Substitutions in a minibinder directed at a Hymenobacter STAS/SEC14 domain-containing protein

The target was a STAS/SEC14 domain-containing protein from Hymenobacter.

Target sequence: MLTLPSEEYLQIVFRSDLNVLVGRWMRQTTPSEMQQGYHDLLDVAVSQNCRRWLVDVRRRDHANQDGTSWMQQTFFPQLAPRLGSKVSLAYLFAPSHLNDLEADATVPPLTYFDGRPYRVQRFVEEHIAMSWLDNCRLEEQHELSQSAIM

Starting binder sequence: QRYFLKLFRRLRKELPETADADAYRLAFRLFQEMAERLKREGRPFTEEDVDELIARIKRELRRRRRAQ

Structure prediction before any mutation:
Amino acid sequence: MLTLPSEEYLQIVFRSDLNVLVGRWMRQTTPSEMQQGYHDLLDVAVSQNCRRWLVDVRRRDHANQDGTSWMQQTFFPQLAPRLGSKVSLAYLFAPSHLNDLEADATVPPLTYFDGRPYRVQRFVEEHIAMSWLDNCRLEEQHELSQSAIM
Amino acid sequence: QRYFLKLFRRLRKELPETADADAYRLAFRLFQEMAERLKREGRPFTEEDVDELIARIKRELRRRRRAQ
Repeated sequence: MLTLPSEEYLQIVFRSDLNVLVGRWMRQTTPSEMQQGYHDLLDVAVSQNCRRWLVDVRRRDHANQDGTSWMQQTFFPQLAPRLGSKVSLAYLFAPSHLNDLEADATVPPLTYFDGRPYRVQRFVEEHIAMSWLDNCRLEEQHELSQSAIM
Repeated sequence: QRYFLKLFRRLRKELPETADADAYRLAFRLFQEMAERLKREGRPFTEEDVDELIARIKRELRRRRRAQ
């Protein structure tokens, strides 16, 4: 496990035992802080060749910050080119925030992510999110063993 | 410390998009080596140390590309 120096609004931990990157947002941020934190998180992911992320947003004031146009149009498209294949992001919400997110008509449904070169899934329990990420690892390994690429 | 993130942020601005993973893995390794050395010498990181790390990373990446 590697705890990395980071800004006070975002804790970054790399779980080398699981090959999972954990980003924990510690408070609501400004847009500038959010963009910097996500860039830092991606830089760390690239340094560790990590394509499975747990993103903990339970401490934010608002449910929908990661559905912004910056995330959809600028940040998410960088993931696969920089990491070589599909990135899986497990978002960990407070239950009340997930309810708010599901009621928000401006939030695209999860089917919006179908067919994209990244996966996004939402959870309220960390152990379930981690199990989903492990399943993503198993699926990646299965695809690689069947791939023509050596 | 704060120089770790500064190194990565400078790499993002200064390096071409090719070989990004190699640059970041090398940067992580070289930063750890320098941090250990500076701890033994009892002196803090400086901006000049970050400049040196960037220069070393660029030289090594050029060397690796020529070997391809």

All structures and changes in binding described here were predicted by computation, and none was measured.

1. The first candidate carried Y24F, in the binder's second helix. Y24 had hydrogen-bonded to target D43 and lain against V46, S47 and R82. The predicted effect was negative, and the parent sequence was kept. The variant could not be placed reliably on the target. A ring bearing a polar group may suit these partly charged surroundings better than a bare one.

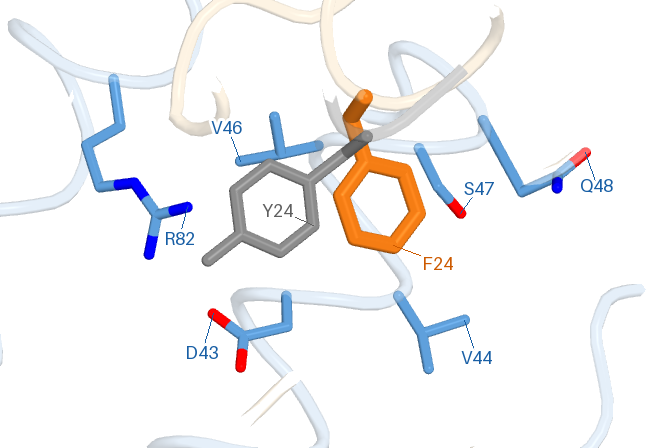
Y24F laid onto the parent's pose near target D43, V46, S47 and R82, with the old side chain gray, the new one orange and target residues blue. In every panel, a dashed line is a polar contact in that particular model; only those that persist from model to model count as bonds in the text.

2. L5K put a charge on the binder's first helix, where leucine had rested against target S6 and D40. A predicted loss followed, and L5 stayed. No dependable model of the complex emerged. Although lysine might have paired with D40, the leucine's nonpolar packing was perhaps worth more.

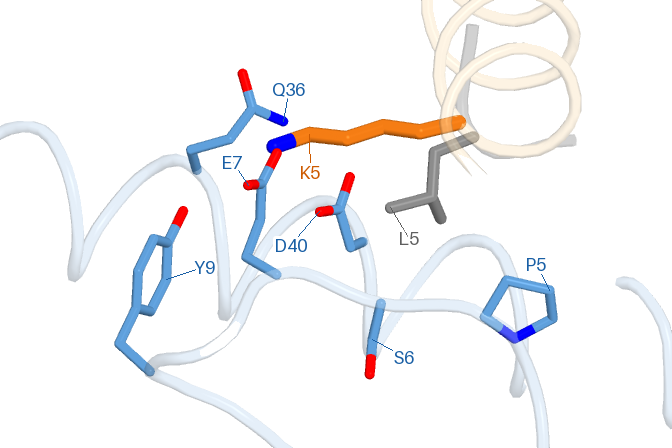
L5K laid onto the parent's pose, with target S6, E7 and D40.

3. R25Q replaced a second-helix arginine that leaned on target S47. This gave a predicted gain, and the candidate became the parent sequence. Glutamine touched the same serine, so the contacts did not explain the difference. A neutral side chain may be easier to accommodate where arginine had no salt bridge.

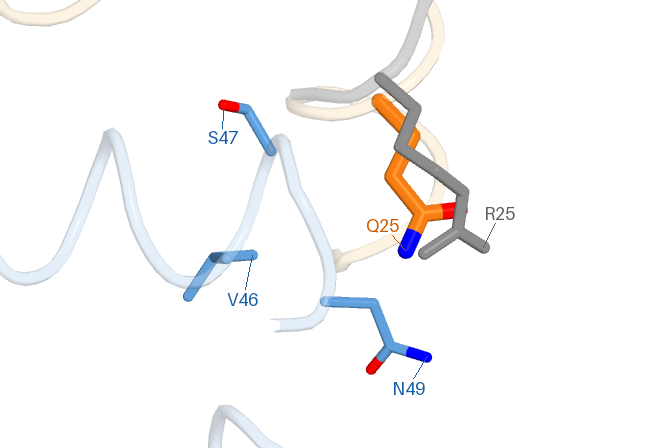
R25Q beside target V46, S47 and N49.

4. In the first helix, F4L exchanged a ring that had contacted target L4 and P5 for a branched aliphatic group. The predicted gain was large, and the substitution joined R25Q in the parent sequence. The new leucine still met target L4, while both it and binder L5 were now out of contact with P5. Since no contact was added, the benefit presumably lay in a better fit to the target's N-terminal strand.

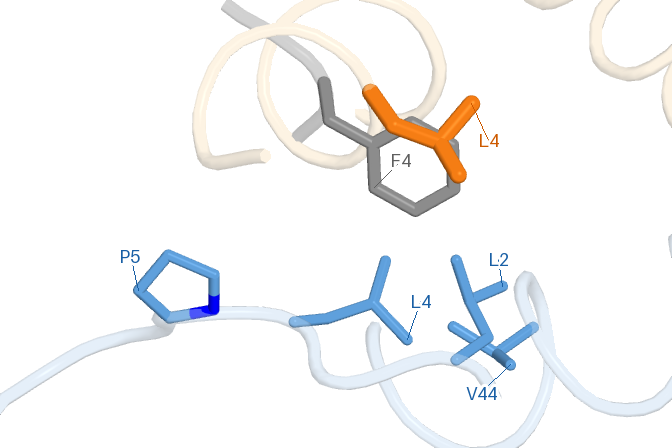
F4L with target L2, L4, P5 and V44.

5. F8M altered the first-helix phenylalanine that covered D43, V44 and S47 on a target helix. The predicted effect was strongly negative, and the candidate was set aside. Methionine reached only D43. A flexible chain, though hydrophobic, apparently could not replace the broad face of the ring.

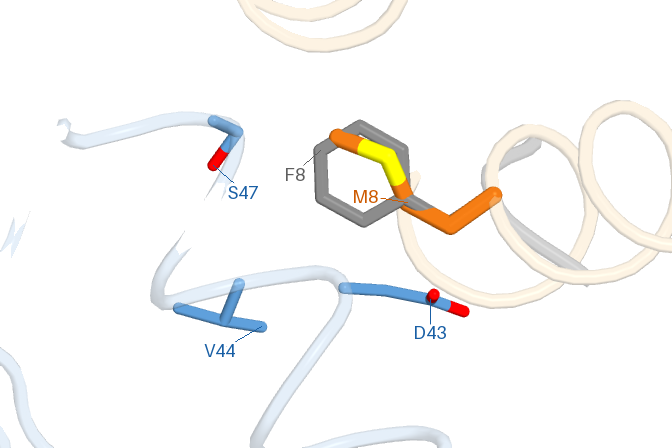
F8M opposite target D43, V44 and S47.

6. Binder F28, in the second helix, lay against target L2 and Q48, and the next substitution was F28I. It brought a predicted loss and was not retained. Isoleucine left L2 and only grazed S47 and Q48. Elsewhere, binder R12 gained packing against D43, and binder Q25 traded its packing on S47 for a hydrogen bond to that residue's backbone. These adjustments seemingly did not make up for the shorter reach.

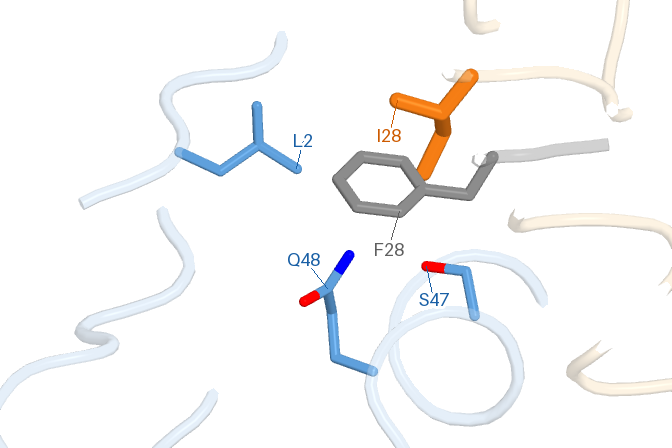
F28I with target L2, S47 and Q48.

7. L4Y placed a phenolic ring where the binder's leucine met target L4. The result was a large predicted loss, so leucine remained. Tyrosine lay against target P5 instead of L4, and binder F8 lost touch with V44. The bulkier, more polar group probably fitted poorly and disturbed the packing beside it.

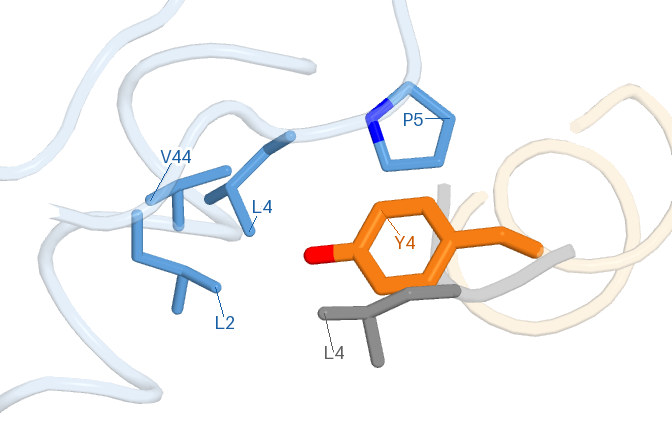
L4Y among target L2, L4, P5 and V44.

8. A19E introduced an acid into the loop between the binder's helices, where alanine had only brushed target R82. Predicted binding was essentially unchanged, and the parent sequence stood. Glutamate remained just as marginal to R82, while binder Q1 picked up a contact with target P5. No salt bridge appeared, suggesting that an opposite charge nearby offers little unless the groups actually meet.

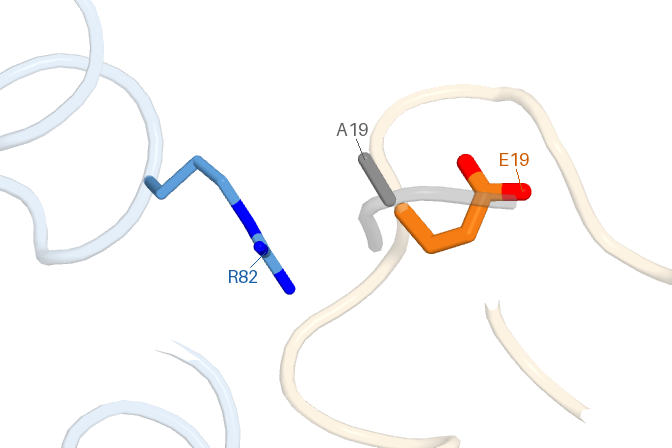
A19E near target R82.

9. With F28L, leucine took the place of the ring that contacted target L2 and Q48. The predicted effect was markedly negative, and F28 was kept. Like isoleucine, leucine missed L2 and scarcely reached S47 and Q48. Both results pointed to a need for the ring's size and shape, though the contacts did not show why leucine fared worse.

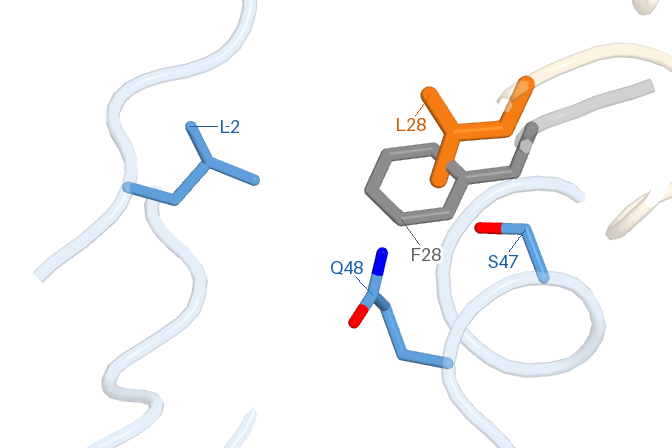
F28L with target L2, S47 and Q48.

10. Y24W enlarged the binder's aromatic side chain, which in the current parent sequence lay along target D43, V46 and S47 without its earlier hydrogen bond. The predicted effect was neutral, and tyrosine was retained. Tryptophan preserved those contacts and extended to R82. Its polar ring NH may explain why it was tolerated when phenylalanine was not, although no hydrogen bond was seen and the parents differed.

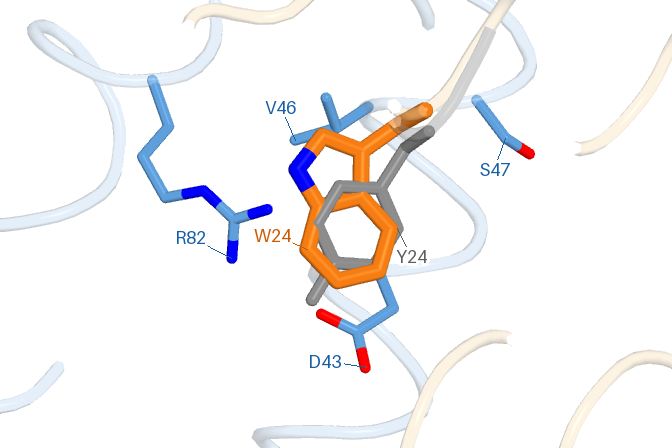
Y24W against target D43, V46, S47 and R82.

11. Q25N shortened a binder side chain that, in the parent sequence, touched target S47 and hydrogen-bonded to the backbone of V46. A predicted loss resulted, leaving Q25 in place. Asparagine made only glancing contact with V46, S47 and Q48. With a methylene fewer, its amide probably fell short of the backbone.

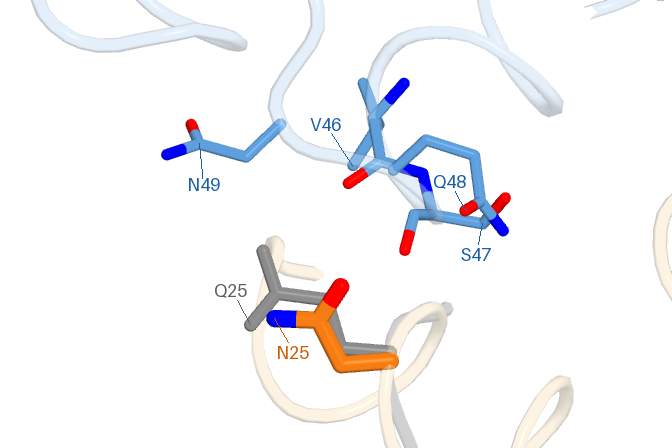
Q25N beside target V46, S47, Q48 and N49.

12. F8K put lysine in place of the binder ring spanning target D43, V44 and S47. The candidate showed a large predicted loss and was dropped. Its position on the target was uncertain. Any attraction to D43 was apparently a poor exchange for aromatic cover over V44.

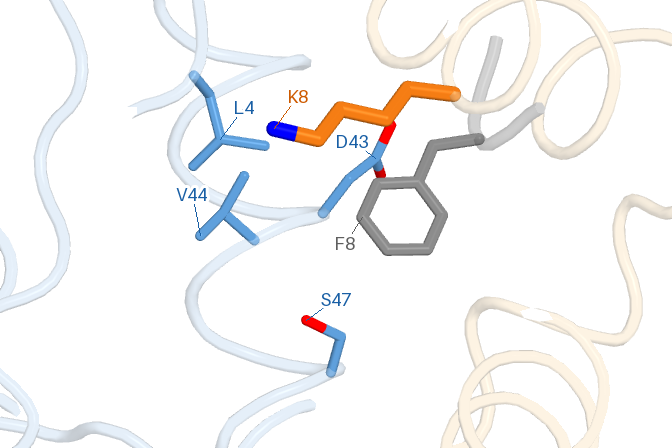
F8K laid onto the parent's pose, with target L4, D43, V44 and S47.

13. L4G removed the binder side chain that rested on target L4. Here the predicted effect was strongly negative, and the parent sequence was unchanged. Glycine held no persistent contact with the target. The missing hydrophobic packing was the likely cause, and glycine may also have loosened the start of the helix.

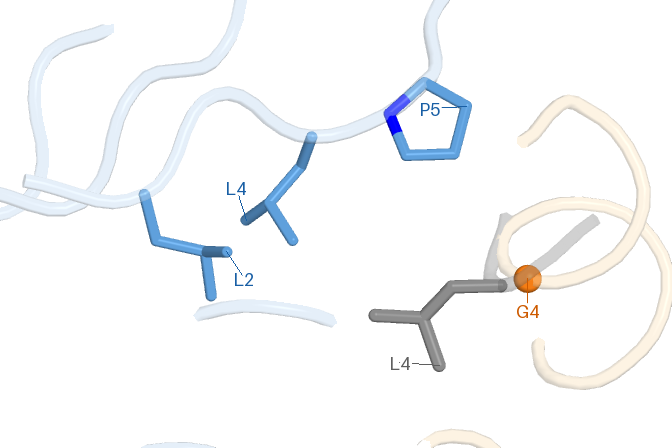
L4G facing target L2, L4 and P5.

14. L4D offered a short acidic side chain in place of the same leucine-to-leucine contact. A large predicted loss ruled it out. The modelling produced no trustworthy arrangement of the two proteins. A carboxylate would be expected to give up water reluctantly beside the target's nonpolar L4.

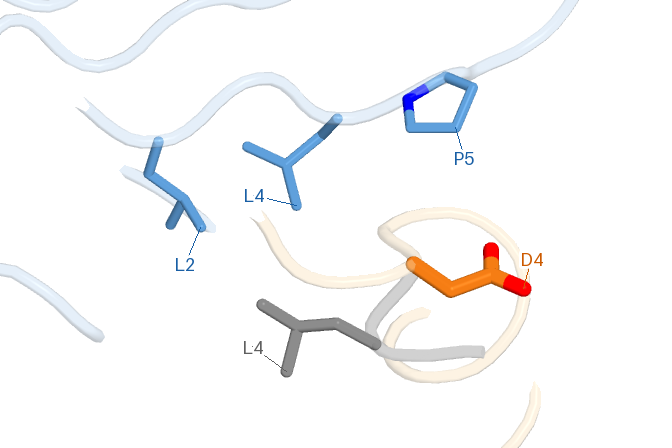
L4D laid onto the parent's pose, with target L2, L4 and P5.

15. L4R made the binder residue facing target L4 long and basic. The predicted loss was again large, and leucine was kept. This variant also lacked a reliable bound position. Taken with aspartate, it suggested that the patch disfavored charge of either sign.

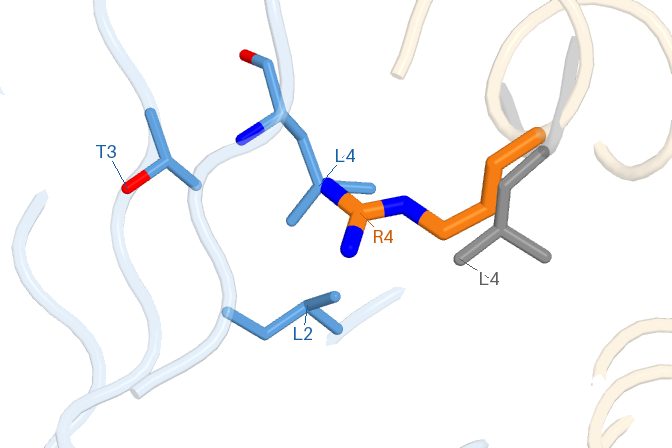
L4R laid onto the parent's pose, with target L2, T3 and L4.

16. R2M changed a residue in the binder's N-terminal loop, where arginine had only skimmed target P5. The predicted effect was strongly positive, and this candidate became the parent sequence. Methionine lay along P5, S6 and E7. Its flexible, nonpolar chain probably settled onto the target loop more readily than the well-hydrated arginine, extending the interface at its edge.

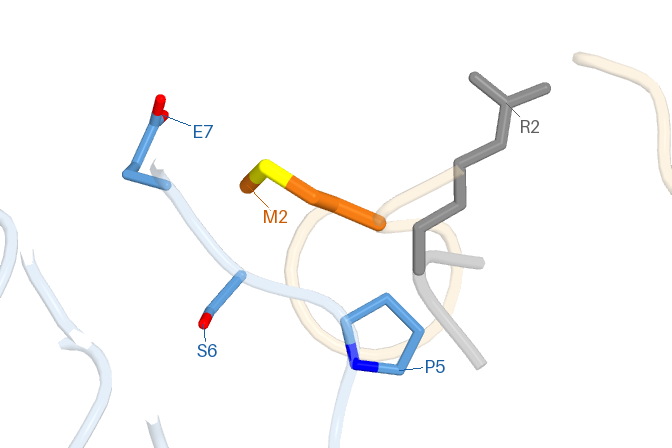
R2M along target P5, S6 and E7.

17. F8N substituted a small amide for the binder phenylalanine over target D43, V44 and S47. The substitution gave a large predicted loss and was not carried forward. No bound arrangement could be assigned with confidence. Asparagine, like methionine and lysine, presumably lacked the flat nonpolar surface that this site favored.

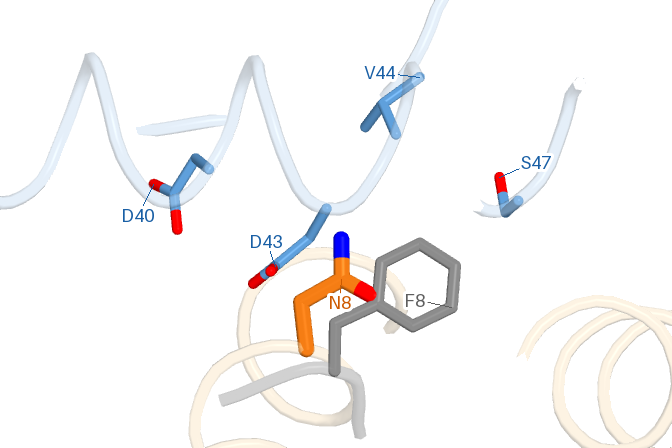
F8N laid onto the parent's pose, with target D40, D43, V44 and S47.

The best design overall was candidate 16, which combined R2M, F4L and R25Q. It showed a large predicted gain over the starting binder, and its interface was modelled with confidence.

Final binder sequence: QMYLLKLFRRLRKELPETADADAYQLAFRLFQEMAERLKREGRPFTEEDVDELIARIKRELRRRRRAQ

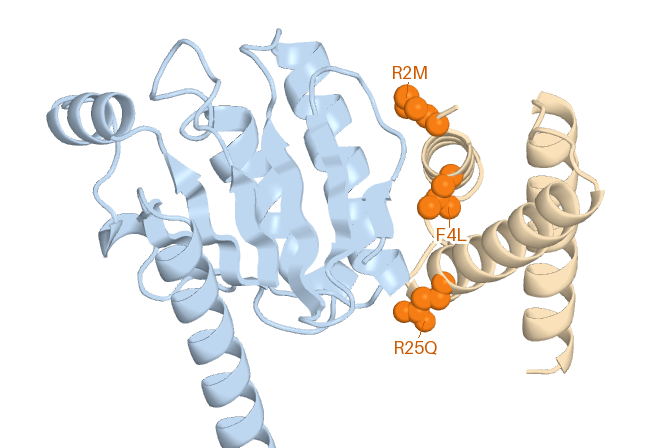
The final complex, with the target pale blue, the binder pale orange and the side chains that differ from the start shown as orange spheres.

The predictions favored a binder that covered the target's N-terminal segment and the helix bearing D43, V44 and S47 with closely fitted, mostly nonpolar side chains. At binder position 4, leucine against target L4 was preferred to aromatic rings, glycine and charged groups. Phenylalanine was favored at position 8, over D43, V44 and S47, and at position 28, against L2 and Q48. Methionine at position 2 added cover on P5, S6 and E7, and leucine was preferred to lysine at position 5.

Among the polar residues, the predictions favored tyrosine or tryptophan at position 24, and at position 25 a glutamine long enough to reach the target backbone. In the final model, binder R9 formed salt bridges with target E7 and D40, and binder R12 with D43, but neither was varied, so their contribution was untested. The changes to avoid, by these predictions, were introducing charge at positions 4, 5 or 8, stripping the polar group from the ring at 24, shortening the amide at 25, and giving up the rings at 8 or 28.